The target is YjbR, a protein from Lentzea, and we may be looking at just one domain of it. Its sequence is: MTGTRKDDGRAPEWLHRLARERTRYEEQLGWPAWIVVGQRCLCMRTPGAVVVEQDVALRVVEAVPACGPALHRFDGNWVFLTSTAHVPEGNVRQGVTMLAWPVVELPDTEHSPRWAVAPAAHRPLPTAADVLAAIDLVRGAAAA

The site combines a proline-rich loop near the C-terminus, the helix that follows it, and neighbouring patches of surface. Facing it is an antibody Fv with a heavy chain (HC) and a light chain (LC), which starts out as: VH: EVQLQESGPSLVKPSQTLSLTCSVTGDTLTFDYWSWIRKFPGNKLEYMGYISQSGSTGYHPSLKSRISITRDTSKNQHYLQLSSVTTEDTATYYCANSDDGYWGEGTLVTVSA VL: DIVLTQSPATLSVTPGDSVSLSCRASQSVDGYLHWYQQKSHESPRLLIKYARLLDSGIPSRFSGSGSGTDFTLSINSVETEDFGMYFCQQSYGSNYTFGGGTKLEIK

Predicted starting complex, target first:
């Protein structure tokens, strides 16, 4: 290996951008994100998540705007980040997936995924129970 | 079940530092924020500040020069220090995990000469 | 600071009445508004999270509504154990604040 190979090796702009965004997440939120170079994305492991289809998620955010943060994924599903790795017993719901310690892709630009509800350092994550209650609220209201 | 218990002195002299400990026991449900709130005579509540799971803090602006909230995650404890107290700091002090609805019983601290 | 103004300051009612308590924010808090009850000689008790979500174990006669700047806590058919202080609290801003409270008292 010679030093001349590094003369061509200026890091791509997308990598500089991801590095800046990683620093922003770590400094502003305390979130230990990492770069996945092959995917050109930022990732983080979170205690929990609730995944639900867009139609339900839109109604949840409309009815309970603070029920987040939430990611709008490229597949149309939304991912509500939660502070609980443990799912309360008896919480099976149609079309709702509960995840323990998932790895999630973080937004780094205008590209997918995107924040439907943005995080903030002063706002703790809701519990999985809170997100489920919001889902029940919008499903119960629709049924009535 | 999560339980919170405040501990520390009930009487503090003016100009001293008020130091309180919150001990958390039981099943921990979340990676939550821990808060200190106080209730003055006359039923007024003040949110003093919080410490997040990452160690980030936020303080009421009127207290920012005098307050410190810290934690020891290995002991499951968080701490309030309020320096340069006056009689105006006499209140019942609560620790809480407010987003999950868990509160301590509160401890009355009187600041008196 | 985001100021929360609760009205009325005192509300005198007879058990069985239905009531609404108001909380108005000096700027939008979106849905980051929570309601607490504090009865005499007790610690505050969380009733409503995020404006609308009833906390676990809270009776269904309690409900919350509103978004942005105007929020309401409703109690359908007040019971004798409901008398006490009610506070709203916002977590939208970096400095959390409480409202001044509404005292619910027997007429």
């Amino acid at each position: 290996m010679t030093g001349t190979r590094k003369d061509d090796g200026r890091a791509p702009e997308w990598l500089h951008r991801l590095a800046r965004e990683r620093t922003r997440y770590e400094e502003q939120l305390g979130w230990p994100a990492w770069i996945v170079v092959g995917q050109r994305c930022l990732c983080m492991r979170t205690p929990g998540a609730v995944v639900v289809e867009q139609d339900v998620a839109l109604r949840v955010v409309e009815a309970v705007p603070a029920c987040g943060p939430a990611l709008h994924r490229f597949d149309g599903n939304w991912v509500f980040l939660t502070s609980t790795a443990h799912v309360p017993e008896g919480n099976v719901r149609q079309g709702v997936t509960m995840l323990a310690w998932p790895v999630v892709e973080l937004p780094d630009t205008e590209h997918s995924p995107r924040w439907a509800v943005a995080p903030a350092a002063h706002r703790p994550l809701p519990t999985a129970a809170d997100v489920l209650a919001a889902i029940d609220l919008v499903r119960g209201a629709a049924a009535a | 079940e999560v339980q919170l218990q405040e501990s520390g002195p009930s009487l503090v002299k003016p100009s001293q530092t008020l130091s309180l400990t919150c001990s958390v026991t039981g099943d921990t449900l979340t990676f939550d924020y821990w808060s200190w709130i106080r209730k003055f005579p006359g039923n007024k509540l003040e949110y003093m500040g919080y410490i997040s799971q990452s160690g980030s803090t936020g303080y009421h602006p009127s207290l920012k020069s005098r307050i410190s909230i810290t934690r020891d995650t290995s002991k499951n404890q968080h701490y309030l220090q309020l320096s340069s107290v006056t009689t105006e700091d006499t209140a019942t002090y609560y620790c809480a995990n407010s987003d999950d609805g868990y509160w301590g019983e509160g401890t009355l601290v009187t600041v008196s000469a | 600071d985001i100021v929360l103004t609760q009205s009325p300051a005192t509300l005198s009612v007879t058990p069985g009445d239905s009531v609404s308590l108001s909380c108005r924010a000096s700027q939008s808090v979106d849905g980051y508004l929570h309601w607490y009850q504090q009865k005499s000689h007790e610690s505050p008790r969380l009733l409503i999270k995020y404006a609308r979500l009833l906390d676990s174990g809270i009776p269904s006669r309690f409900s919350g509504s509103g978004s942005g700047t105007d929020f309401t806590l409703s109690i359908n058919s007040v019971e004798t154990e409901d008398f006490g202080m009610y506070f709203c609290q916002q977590s939208y801003g970096s400095n959390y604040t409480f409202g001044g409270g509404t005292k619910l008292e027997i007429k």

Binder residues always carry HC or LC, and numbering runs sequentially along each chain instead of following an antibody scheme. Every structure and binding effect here is computed, and none is measured. Each trial makes one or more swaps in the parent, the best design so far.

We begin with HC L29V and LC Y32L, and computed binding goes down sharply. In the parent, LC Tyr32 rests against the target's Ala66 and Arg123, while HC Leu29 only grazes its Ser83 and Thr84. The variant cannot be placed reliably. Losing the aromatic ring is the likelier cause, though the paired swaps leave that open.

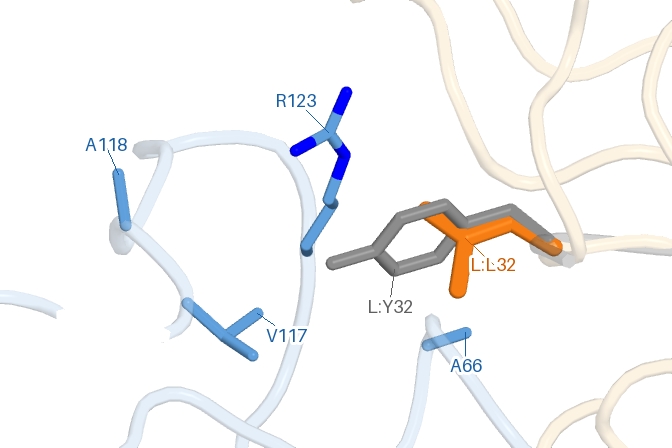
LC Y32L is laid onto the parent's pose near target Ala66 and Arg123, with the old side chain gray, the new one orange and target residues blue. These views use one predicted model apiece and draw its polar contacts as dashes; the text goes by what most predictions agree on, which may be fewer bonds.

Next, LC Y32S comes with LC Y96F, and computed binding again falls steeply. Serine is much shorter than the ring it replaces, and phenylalanine lacks the hydroxyl that lets LC Tyr96 hydrogen-bond to the backbone of target His122. Either loss could matter, and there is no trustworthy complex to inspect.

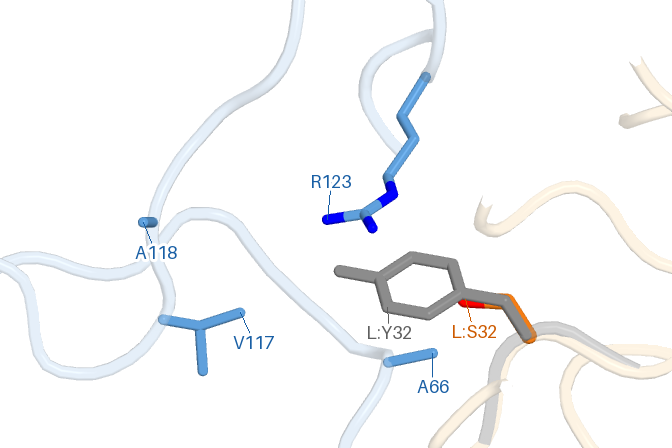
LC Y32S is overlaid on the parent's pose beside target Ala66 and Arg123.

With HC Y33S and HC D99I, computed binding goes far down. HC Tyr33 lies along the target loop from Ala121 to Pro124 and hydrogen-bonds to the Ala121 backbone, while HC Asp99 leans on that same proline. The variant finds no convincing position, plausibly because both swaps disturb the hold on one stretch of loop.

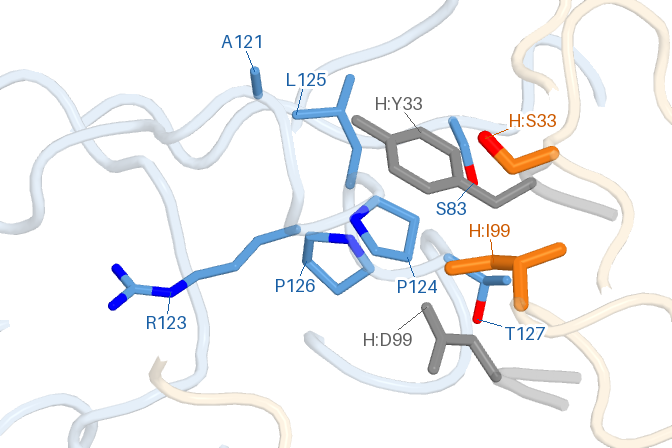
HC Y33S and HC D99I are laid onto the parent's pose by target Ala121, Arg123 and Pro124.

Now take LC L53A alone: computed binding drops heavily. LC Leu53 nestles among the target's Val64, Asp130, Ala133 and Ala134, a largely nonpolar patch along the helix. The alanine variant has no dependable pose, which suggests that a methyl group is too small to cover this surface.

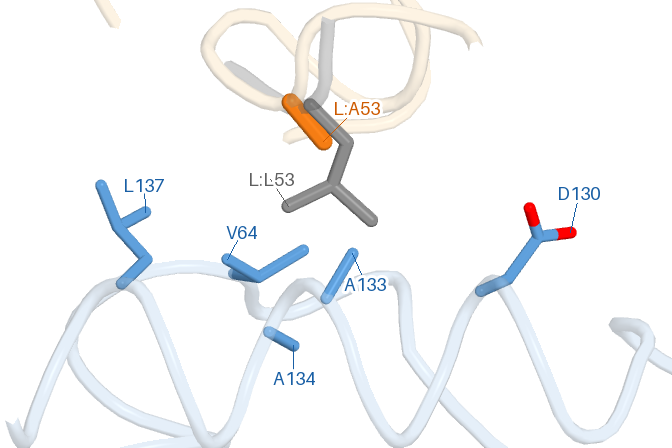
LC L53A is overlaid on the parent's pose among target Val64, Asp130, Ala133 and Ala134.

Combining HC S54A, LC L53M and LC Y92H also sends computed binding sharply down. In the parent, HC Ser54 just brushes target Leu29 and Gly30, and LC Tyr92 lies against target Arg123. Flexible methionine may fit the helix patch less well than branched leucine, but with three swaps and no reliable structure we cannot assign blame.

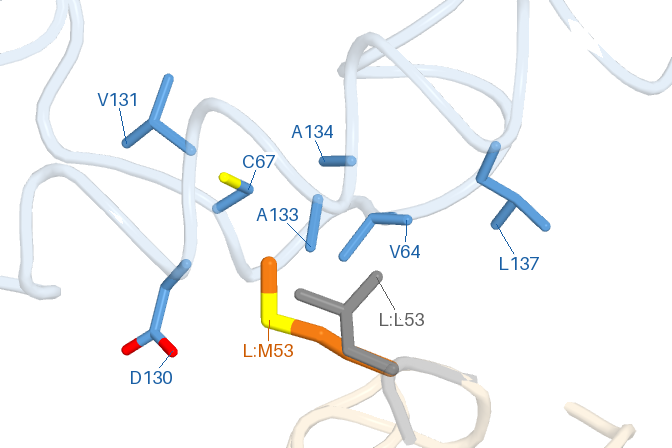
LC L53M is laid onto the parent's pose near target Val64, Asp130, Ala134 and Leu137.

The next trial pairs HC Q53Y with LC S94K, and computed binding goes up. HC Gln53 hardly reaches target Trp31, whereas the tyrosine hydrogen-bonds to it and to the backbone of target Leu29. LC Lys94 sits against target His122, as the serine does in the parent. The new bonds offer a plausible explanation, although neither swap is tested alone. Both carry forward into the new parent.

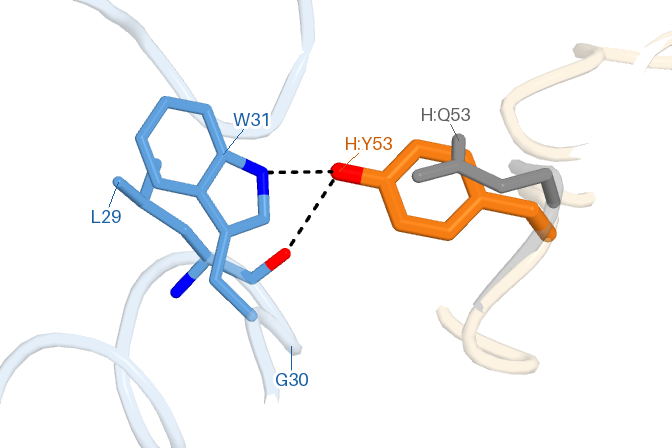
HC Q53Y is shown with target Leu29, Gly30 and Trp31.

LC Y32W with LC S91T leaves computed binding about level. Tryptophan keeps the contact with target Ala66 and Arg123, so another large ring seems acceptable in this combination. LC Thr91 makes a backbone hydrogen bond to that arginine. HC Tyr33 and LC Tyr50 gain packing, while LC Tyr92 loses it. These changes may cancel out, and the parent stays.

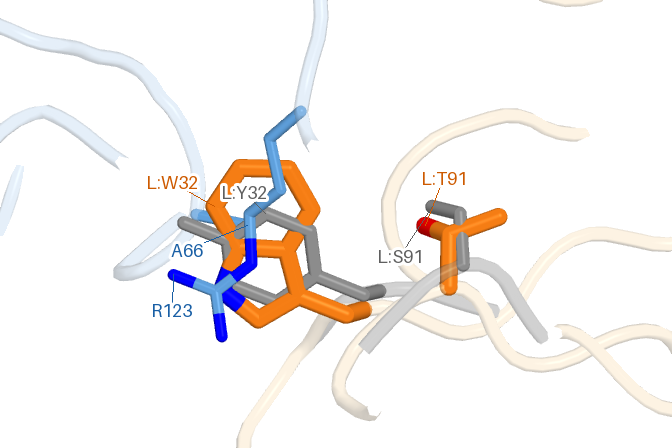
LC Y32W and LC S91T appear beside target Ala66 and Arg123.

When LC S91D and LC G93L go in together, computed binding plunges. Both original residues lie close to target His122 while scarcely touching it, and the variant cannot be positioned with confidence. Added charge and bulk might unsettle this binder loop, but such faint contacts do not explain the result.

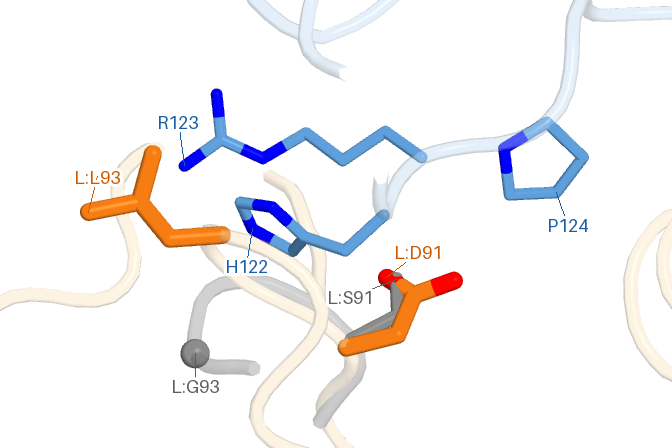
LC S91D and LC G93L are overlaid on the parent's pose by target His122, Arg123 and Pro124.

On its own, LC Y92K moves computed binding up. The ring's packing against target Arg123 disappears, yet the backbone hydrogen bonds to target His122 and Arg123 survive. LC Ser91 and LC Gly93 gain backbone bonds to that histidine, and HC Tyr33 gains packing against target Ala121. Lysine may help by letting the main chain settle more favourably. This variant becomes the parent.

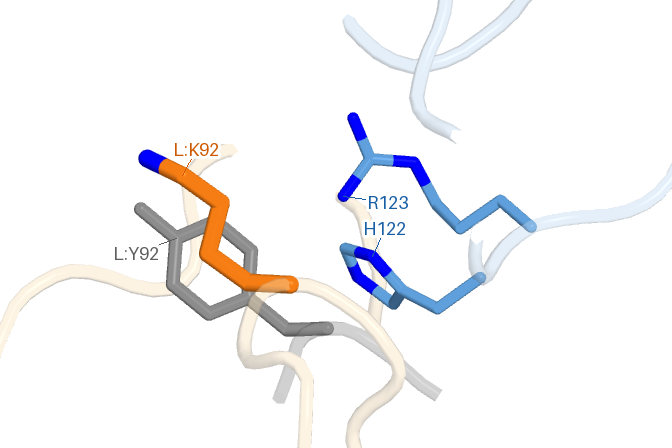
LC Y92K is shown next to target His122 and Arg123.

Now HC D99Q goes in with LC S91D and LC G93L, and computed binding rises. HC Gln99 stays against target Pro124. LC Asp91 keeps the backbone bonds and adds packing against target Arg123, whose positive charge may suit it, though no salt bridge appears. LC Leu93 gives up its bond to target His122. Elsewhere, HC Tyr53 settles against target Trp31, and HC Leu29 loses its packing on target Ser83.

Notice that the same LC pair lowers computed binding sharply in the earlier parent. The difference could come from LC Lys92, HC Gln99 or both, perhaps because each offsets the added negative charge. All three swaps join the parent.

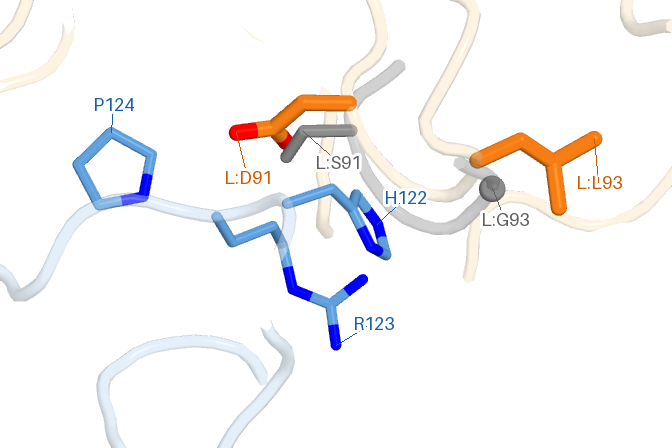
LC S91D and LC G93L appear with target His122, Arg123 and Pro124.

After the single swap LC Y32F, computed binding goes down a long way. In this parent, LC Tyr32 hydrogen-bonds to target Arg123 as well as touching it and Ala66. With phenylalanine the binder shifts, the ring meets target Arg114 instead, and HC Phe31 and HC Tyr53 come away from target Trp31. Only a hydroxyl is removed, so that group probably helps hold the pose.

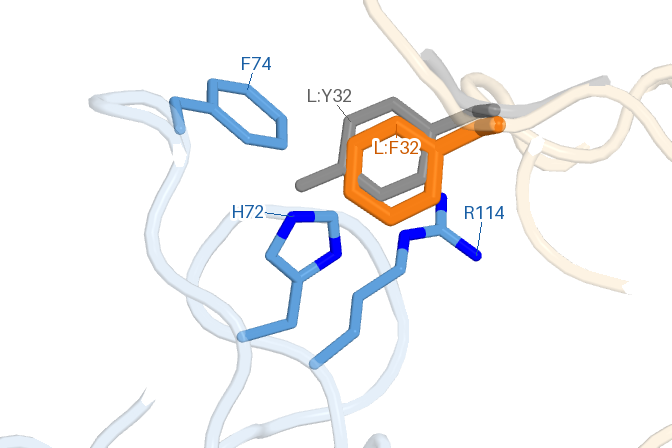
LC Y32F is shown near target His72, Phe74 and Arg114, with the parent laid onto the variant's pose.

HC T30F brings a large fall in computed binding. HC Thr30 tucks against target Pro47 and Trp101, but phenylalanine finds no lasting contact. The binder moves, losing packing against target Leu125, Ala63 and His122. The ring is probably too bulky for the space that threonine occupies.

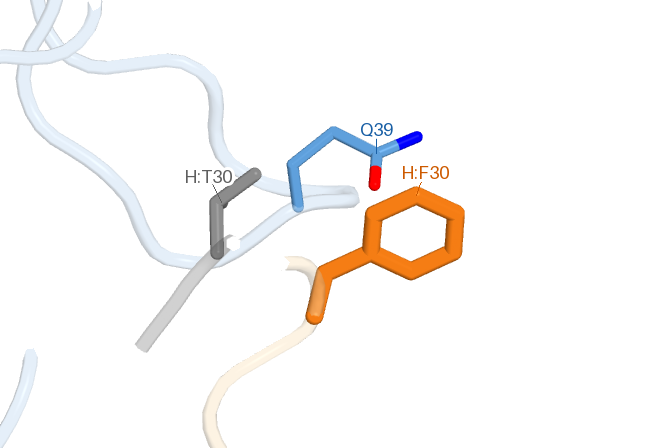
HC T30F is shown with target Gln39, the parent being overlaid on the variant's pose.

Put HC Y33F together with LC L53F, and computed binding goes steeply down. HC Phe33 still lies along target His122 to Pro124, but loses the contact with Ala121 and the hydrogen bonds to the loop's backbone. LC Phe53 trades target Asp130 for Ala133 and Leu137, while LC Arg52 stops packing against target Ala63. HC Phe31 picks up target Met44. The missing hydroxyl, the extra bulk at the helix, or both could be responsible.

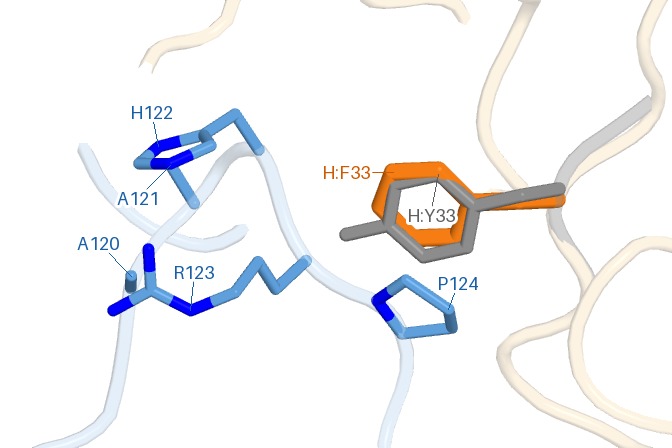
HC Y33F appears alongside the target stretch from Ala120 to Pro124.

For HC F31Q, LC G31R and LC Y96R, computed binding is far lower. HC Phe31 sits in a hydrophobic patch of target Trp31, Pro47 and Leu125, which polar glutamine should suit poorly. The arginines replace a tiny residue near target Ala66 and the ring that holds target His122. No credible complex emerges, so these effects cannot be separated.

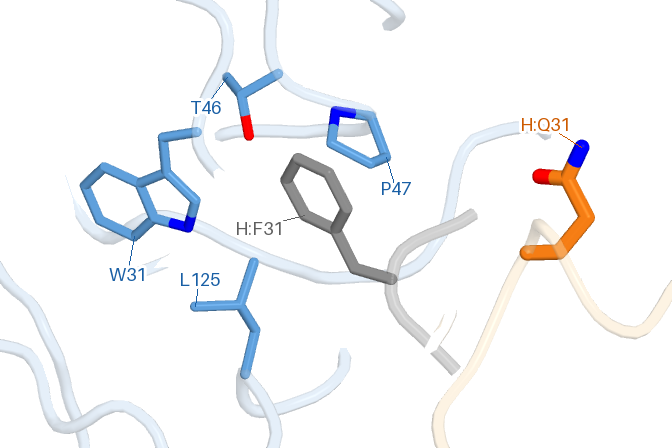
HC F31Q is laid onto the parent's pose among target Trp31, Thr46, Pro47 and Leu125.

With LC K49R and LC Y96S, computed binding goes down. LC Arg49 preserves the salt bridge to target Asp130 but not the lysine's packing, and LC Ser96 loses both the packing and the hydrogen bond at target His122. HC Tyr53 also loses packing against target Trp31. New contacts from HC Ser98 and LC Leu93, and relief of a like-charge approach between LC Asp55 and target Asp130, apparently do not compensate. The parent stands.

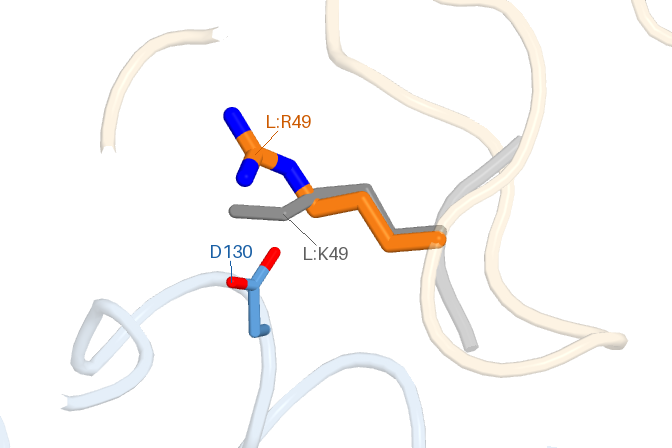
LC K49R is shown with target Asp130.

The best design overall therefore carries HC Q53Y and D99Q, with LC S91D, Y92K, G93L and S94K. Its computed binding is far above that of the starting design, and its interface is confidently predicted. Its sequence is: VH: EVQLQESGPSLVKPSQTLSLTCSVTGDTLTFDYWSWIRKFPGNKLEYMGYISYSGSTGYHPSLKSRISITRDTSKNQHYLQLSSVTTEDTATYYCANSQDGYWGEGTLVTVSA VL: DIVLTQSPATLSVTPGDSVSLSCRASQSVDGYLHWYQQKSHESPRLLIKYARLLDSGIPSRFSGSGSGTDFTLSINSVETEDFGMYFCQQDKLKNYTFGGGTKLEIK

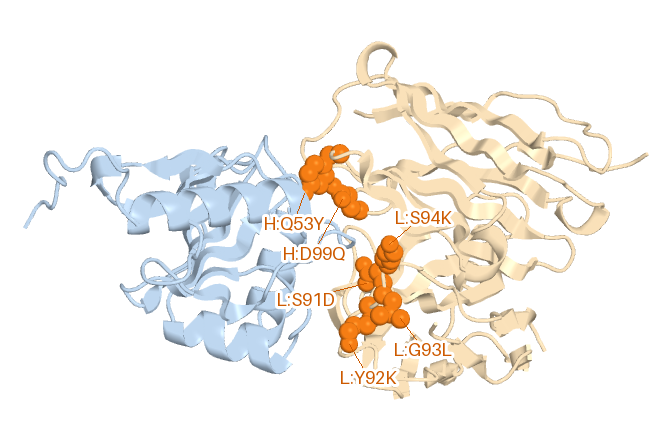
The whole final complex shows the target in pale blue and the binder in pale orange, with side chains that differ from the start as orange spheres.

So what does this target want? At its loop from Ala121 to Pro124, the predictions favour rings that can also donate hydrogen bonds: HC Tyr33, LC Tyr32 and LC Tyr96, supported by packing from HC Tyr50. They also favour backbone bonds from LC positions 91 and 92, with lysine preferred to tyrosine at 92. LC Asp91 and LC Leu93 are favoured only in the company of LC Lys92 and HC Gln99.

At the helix, the preferred arrangement has a medium-sized hydrophobic side chain, LC Leu53, and a positive charge, LC Lys49, facing target Asp130. Around target Trp31 and Pro47, it has compact HC Thr30, hydrophobic HC Phe31 and hydrogen-bonding HC Tyr53.

The clearest predicted penalties come from single swaps: removing the hydroxyl of LC Tyr32, shrinking LC Leu53, or putting a bulky ring at HC position 30. The predictions also favour keeping HC Phe31, HC Tyr33 and LC Tyr96, though that advice rests on swaps made in combination.